# Variants of a minibinder against a cupin domain-containing protein

The target was a cupin domain-containing protein from Candidatus Hydrogenedentes.

Target sequence: MDSRPYLKVNAETQDKERSICGFRQRLLKKEDGAPTSVTRLRTDNAQAHWHRHTHEYYYVLSGEGAIIIDGEEVPVKAGDCVWIRPGHLHQAVGNFEALIMGTPPFDYDDVIMEPPGA

Starting binder sequence: DREAARLQERLRRRGRKVNAYYRDDGKTPFFVEVGRKVSALDRTESETPLQKLKRILREALAQ

All structures and binding changes described here were computed, not measured.

## The second and third strands

Relative to the starting sequence, F30->A + S39->Y greatly weakened the predicted association with the target. Binder F30, on the second strand, had packed against target I20, Y108, V111 and M113, while binder S39, on the third, only grazed target Q47. The variant could not be placed reliably on the target. Lost hydrophobic packing may have contributed, but the two effects were inseparable, and the starting sequence remained the parent.

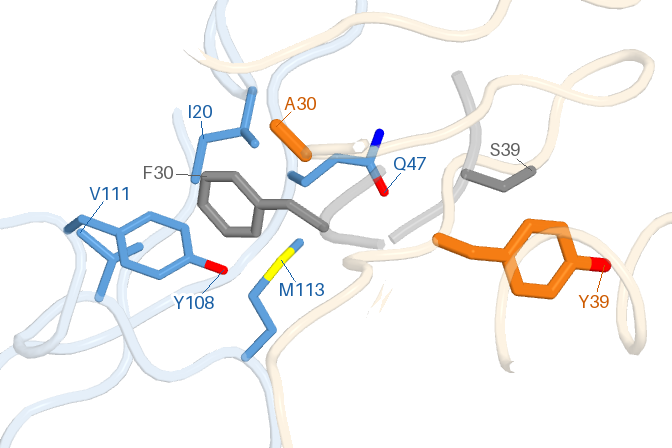
F30->A + S39->Y near target I20, Q47, Y108, V111 and M113, with old side chains gray, new ones orange and target residues blue. Each close-up shows one of several predicted models, with close polar atoms joined by dashes; a bond that most other predictions lack is treated as absent in the text.

Under the F30->A + D42->P variant, interaction with the target was predicted to be strongly favoured. The binder shifted: its small A30 rested on target Y108 alone, and its loop residue 42 moved from target M113 and E114 to target D109. Binder R23 traded hydrogen bonds to the backbone of target Y108 and V111 for packing on Y108 and a salt bridge with target D109. Binder D24 left the like charge of target D107 and paired with target R26.

Proline stiffens a loop, and here it also removed a negative charge near acidic target residues, which may have encouraged the shift. Since F30->A also appeared in the first variant, its value seemed to depend on the accompanying mutation. Both mutations entered the parent sequence.

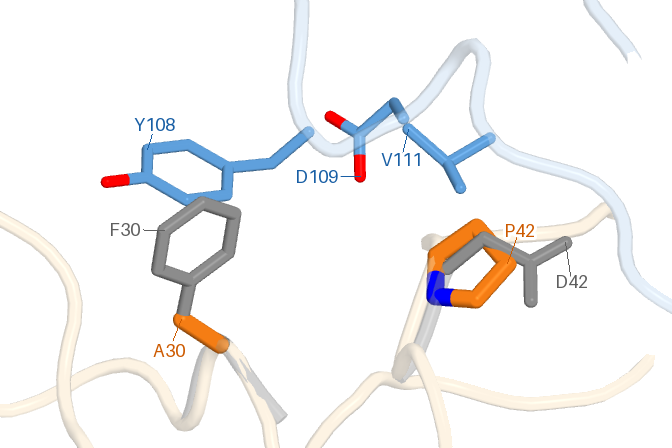
F30->A + D42->P beside target Y108, D109 and V111, with the old binder laid onto the new pose.

## The loops and neighbouring strands

For the D24->N + R36->S variant, modelled binding deteriorated sharply. Binder D24 had formed the salt bridge with target R26, which neutral asparagine cannot reproduce. Binder R36, in another loop, had bonded to target N45 through its backbone, as serine could in principle. No dependable arrangement emerged, so the lost charge was only a plausible cause.

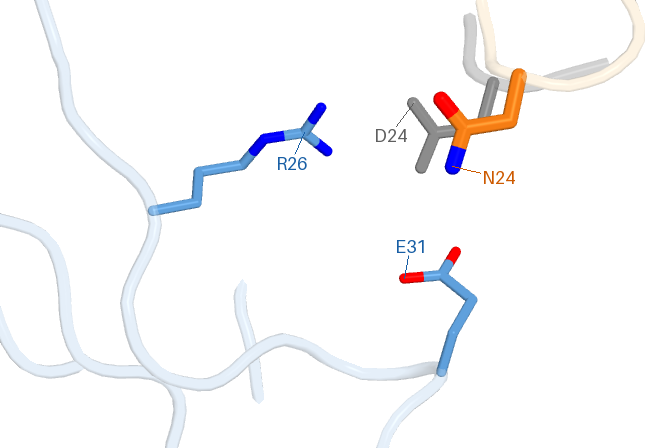
D24->N near target R26 and E31, overlaid on the parent's pose.

Introducing D24->I + A30->S into the same parent sequence markedly lowered its predicted affinity. Isoleucine removed the charge facing target R26, and serine put a hydroxyl where alanine had met the ring of target Y108. Either mismatch might explain why the binder found no clear position.

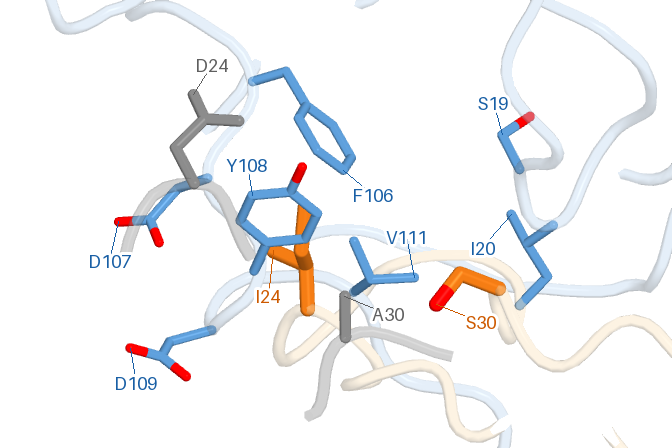
D24->I + A30->S near target I20, F106, Y108 and D109, overlaid on the parent's pose.

With Q8->A + P42->Q in place, computed binding was much weaker than for the parent sequence. Binder position 8, in the first helix, made no lasting target contact with either side chain, and Q42 lay against target D109 as proline had. The contacts did not explain the result, although a more flexible loop might.

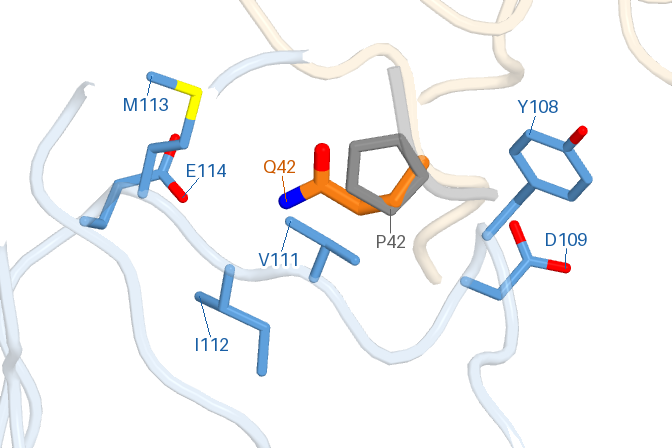
P42->Q beside target D109, V111, M113 and E114.

The pair V38->H + A40->Y seemed to hurt predicted binding badly. On the binder's third strand, V38 had rested against target I20 and Q47, and A40 against target V111 and M113. The variant's placement was uncertain, perhaps because larger, more polar rings fitted poorly on this mostly hydrophobic surface.

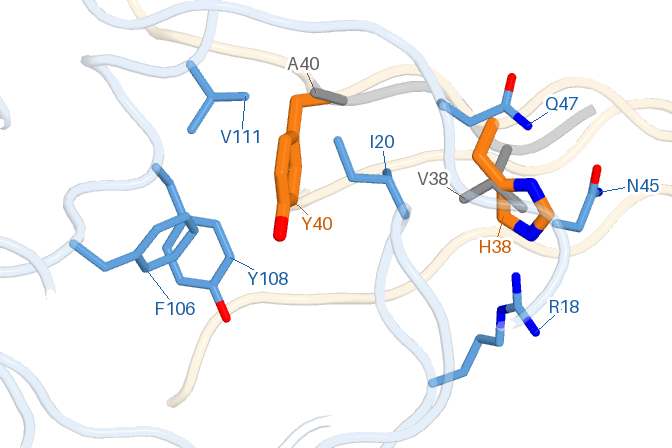
V38->H + A40->Y near target I20, N45, Q47 and V111.

## Position 23 and the surrounding interface

Relative to the parent sequence, R23->D + S39->R greatly weakened the modelled association. Binder loop residue R23 had lain on target Y108 and paired with target D109, whereas aspartate is shorter and would repel that partner. Binder S39 had only brushed target I20 and M113. Charge reversal was the likelier cause, but no reliable complex was available to confirm it.

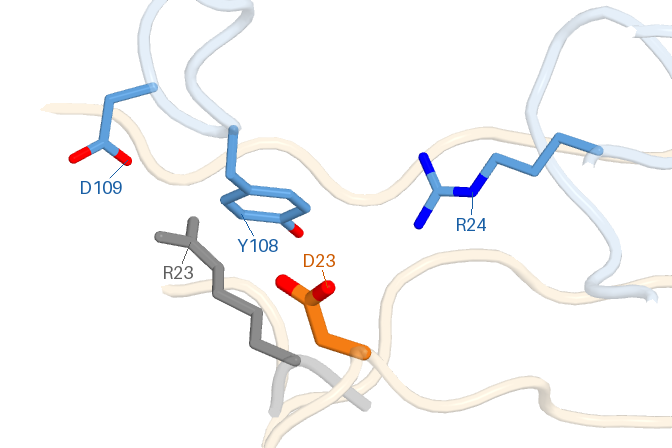
R23->D near target R24, Y108 and D109.

Under the A30->L + K52->L variant, interaction was predicted to be strongly disfavoured, with no well-defined binding mode. Leucine may have been too bulky where binder A30 met target Y108. The other mutation removed a salt bridge between K52, in the binder's second helix, and target E114, so neither could be blamed alone.

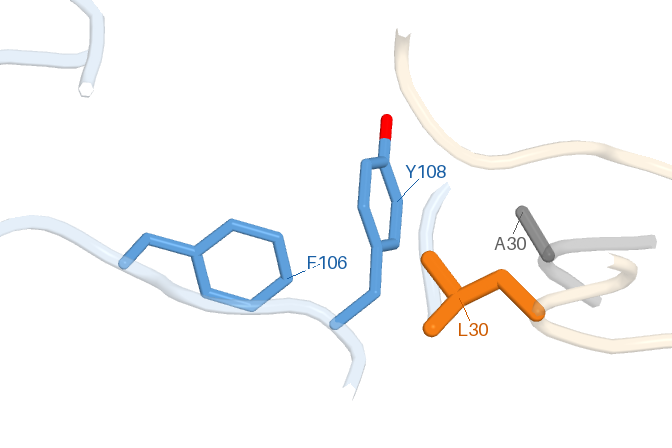
A30->L beside target F106 and Y108, overlaid on the parent's pose.

For the R23->H + R43->D variant, expected binding deteriorated severely. Both binder loop residues had engaged target D109, R23 by charge and R43 by a backbone hydrogen bond. Histidine is mostly neutral and aspartate is negative, so poorer charge complementarity could account for the lack of a settled complex.

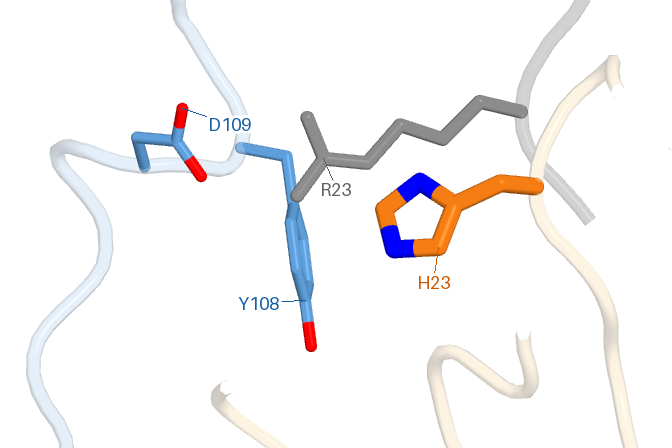
R23->H beside target Y108 and D109.

Introducing F31->I + R36->K lowered the binder's computed affinity substantially. Binder F31, on the second strand, had spanned target S19, I20 and Y108, a surface that a smaller, branched isoleucine might cover poorly. Lysine preserved the charge at position 36 and could in principle keep the backbone bond to target N45, but the variant's geometry was too uncertain to tell.

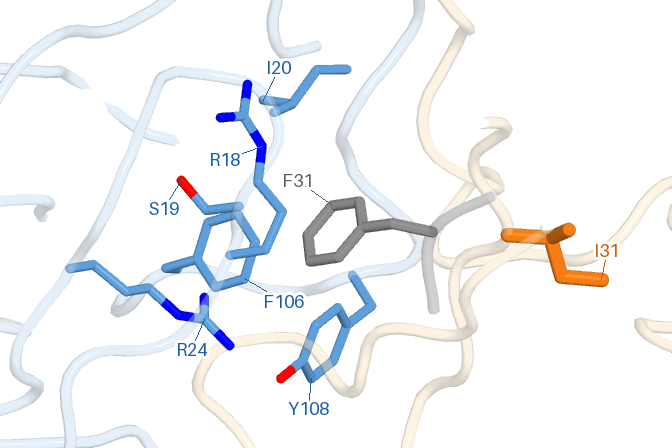
F31->I near target S19, I20 and Y108, overlaid on the parent's pose.

With R23->A + K52->H in place, predicted binding was far weaker than for the parent sequence. Alanine offered neither arginine's reach across target Y108 nor its charge for target D109, and histidine was a poor salt-bridge partner for target E114. These losses may have left the binder without a clear position.

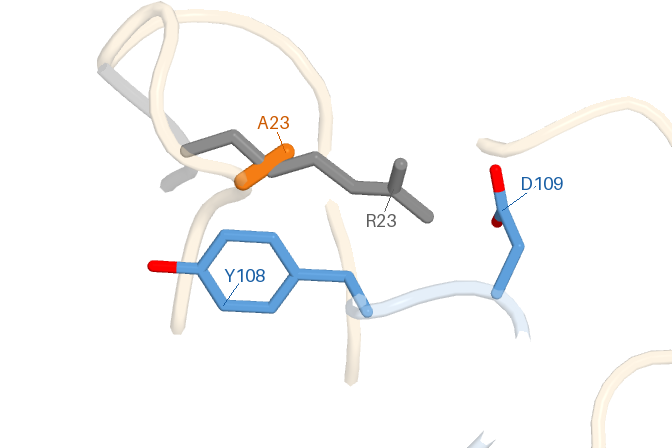
R23->A beside target Y108 and D109, overlaid on the parent's pose.

The combination R23->W + V38->N appeared to hurt modelled binding considerably. Tryptophan might stack on target Y108 but could form no salt bridge with target D109, while asparagine brought a polar amide where valine had met target I20. No convincing arrangement resulted.

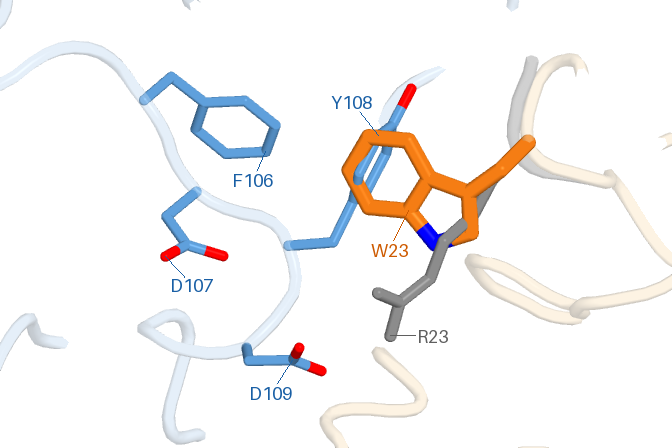
R23->W near target F106, D107, Y108 and D109, overlaid on the parent's pose.

Relative to the parent sequence, R23->P + P42->Q sharply weakened the predicted association. Both original binder residues had contacted target D109. Besides removing the salt bridge, the mutations probably constrained one loop and loosened the other, and the complex was poorly defined. The parent sequence still carried only F30->A + D42->P.

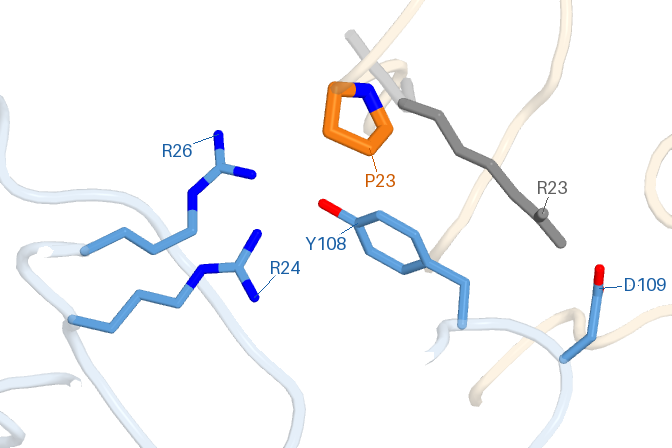
R23->P near target R24, R26, Y108 and D109, overlaid on the parent's pose.

## The third strand and second helix

Under the S39->Y + K52->Q variant, interaction with the target was predicted to be favoured. Binder Y39 only skimmed target I20 and M113, as serine had, while Q52 gave up the salt bridge with target E114 and made no steady contact in its place. These contacts did not explain the gain, and neither mutation was tested alone. The result did suggest that this salt bridge was dispensable, and that Y39, rejected with the first variant, was acceptable in this setting. Both mutations joined the parent sequence.

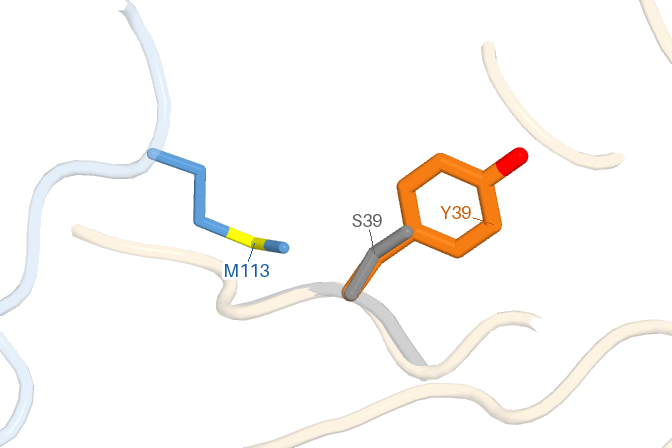
S39->Y beside target M113.

## The loops and second strand

For the R23->P + F31->M variant, computed binding deteriorated steeply from that of the new parent sequence. Proline removed the side chain that had engaged target Y108 and D109, and flexible methionine replaced the flat ring against target S19, I20 and Y108. The binder could not be positioned with confidence, possibly because two contacts with target Y108 changed together.

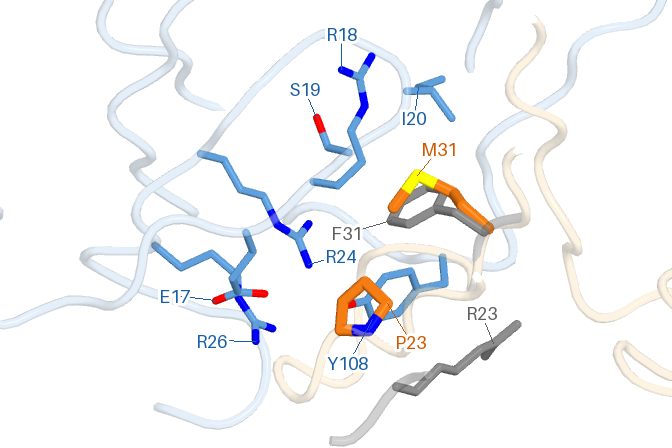
R23->P + F31->M near target S19, I20, R26 and Y108, overlaid on the parent's pose.

Introducing D24->K + R36->L greatly lowered the binder's predicted affinity. Binder K24 lost the salt bridge with target R26 and made only glancing contact with target E31, while binder L36 kept the backbone hydrogen bond to target N45. Pairing with target R26 therefore seemed worth more than relieving the repulsion from target E31, although an effect of leucine could not be excluded.

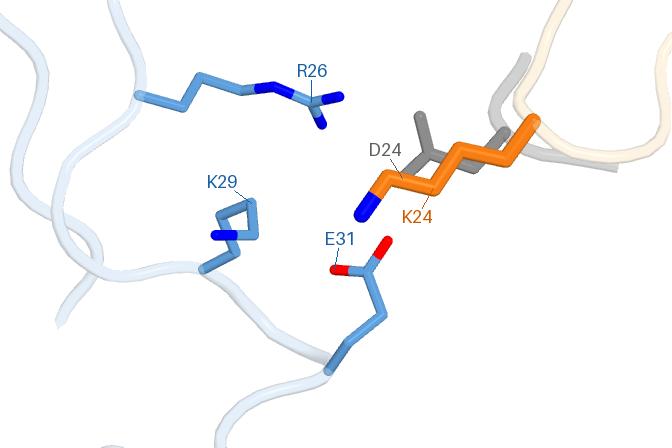
D24->K near target R26, K29 and E31.

With R23->F + A30->F in place, modelled binding was much weaker than for the parent sequence. Binder F23 had no charge to offer target D109, and restoring the large ring at position 30 may have crowded target Y108 in the shifted arrangement. No trustworthy placement emerged, and the parent sequence was retained.

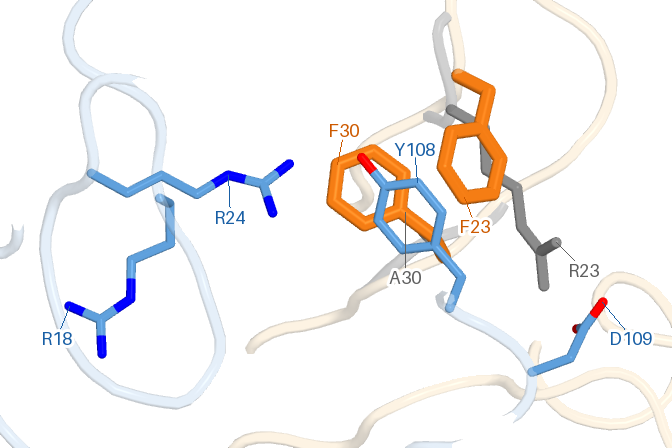
R23->F + A30->F near target R18, R24, Y108 and D109.

## The interface as a whole

The best design carried F30->A + S39->Y + D42->P + K52->Q. It had a confidently modelled interface and was predicted to bind far better than the starting sequence.

Final binder sequence: DREAARLQERLRRRGRKVNAYYRDDGKTPAFVEVGRKVYALPRTESETPLQQLKRILREALAQ

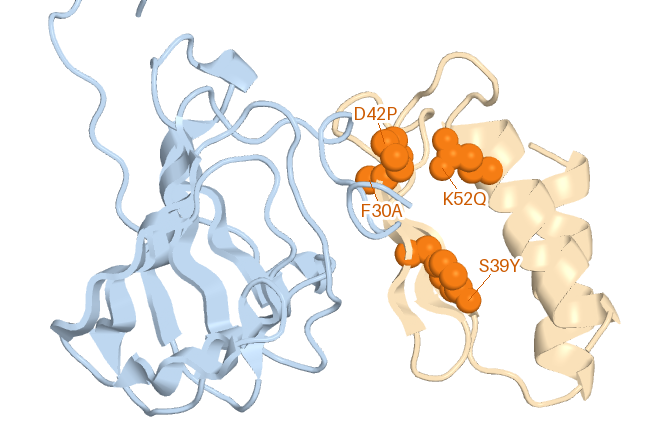
The final complex, with the target pale blue, the binder pale orange and side chains that differ from the start as orange spheres.

The predictions favoured a binder with two complementary charges in one loop: R23, lying on target Y108 and pairing with target D109, and D24, pairing with target R26. On the strands they favoured hydrophobic side chains of matched size, namely aromatic F31 across target S19, I20 and Y108, small A30 against target Y108, compact V38 against target I20 and Q47, and small A40 against target V111 and M113. Rigid P42 met target D109, and the backbones of binder residues 36 and 43 bonded to target N45 and D109, respectively. Binder Y21 rested on target R18 but was never varied.

The predictions argued against neutralizing or reversing the charges at binder positions 23 and 24, adding bulk or polarity at 30, 38 and 40, and replacing F31 or P42. Because every variant carried two mutations, these preferences for individual positions remained inferences.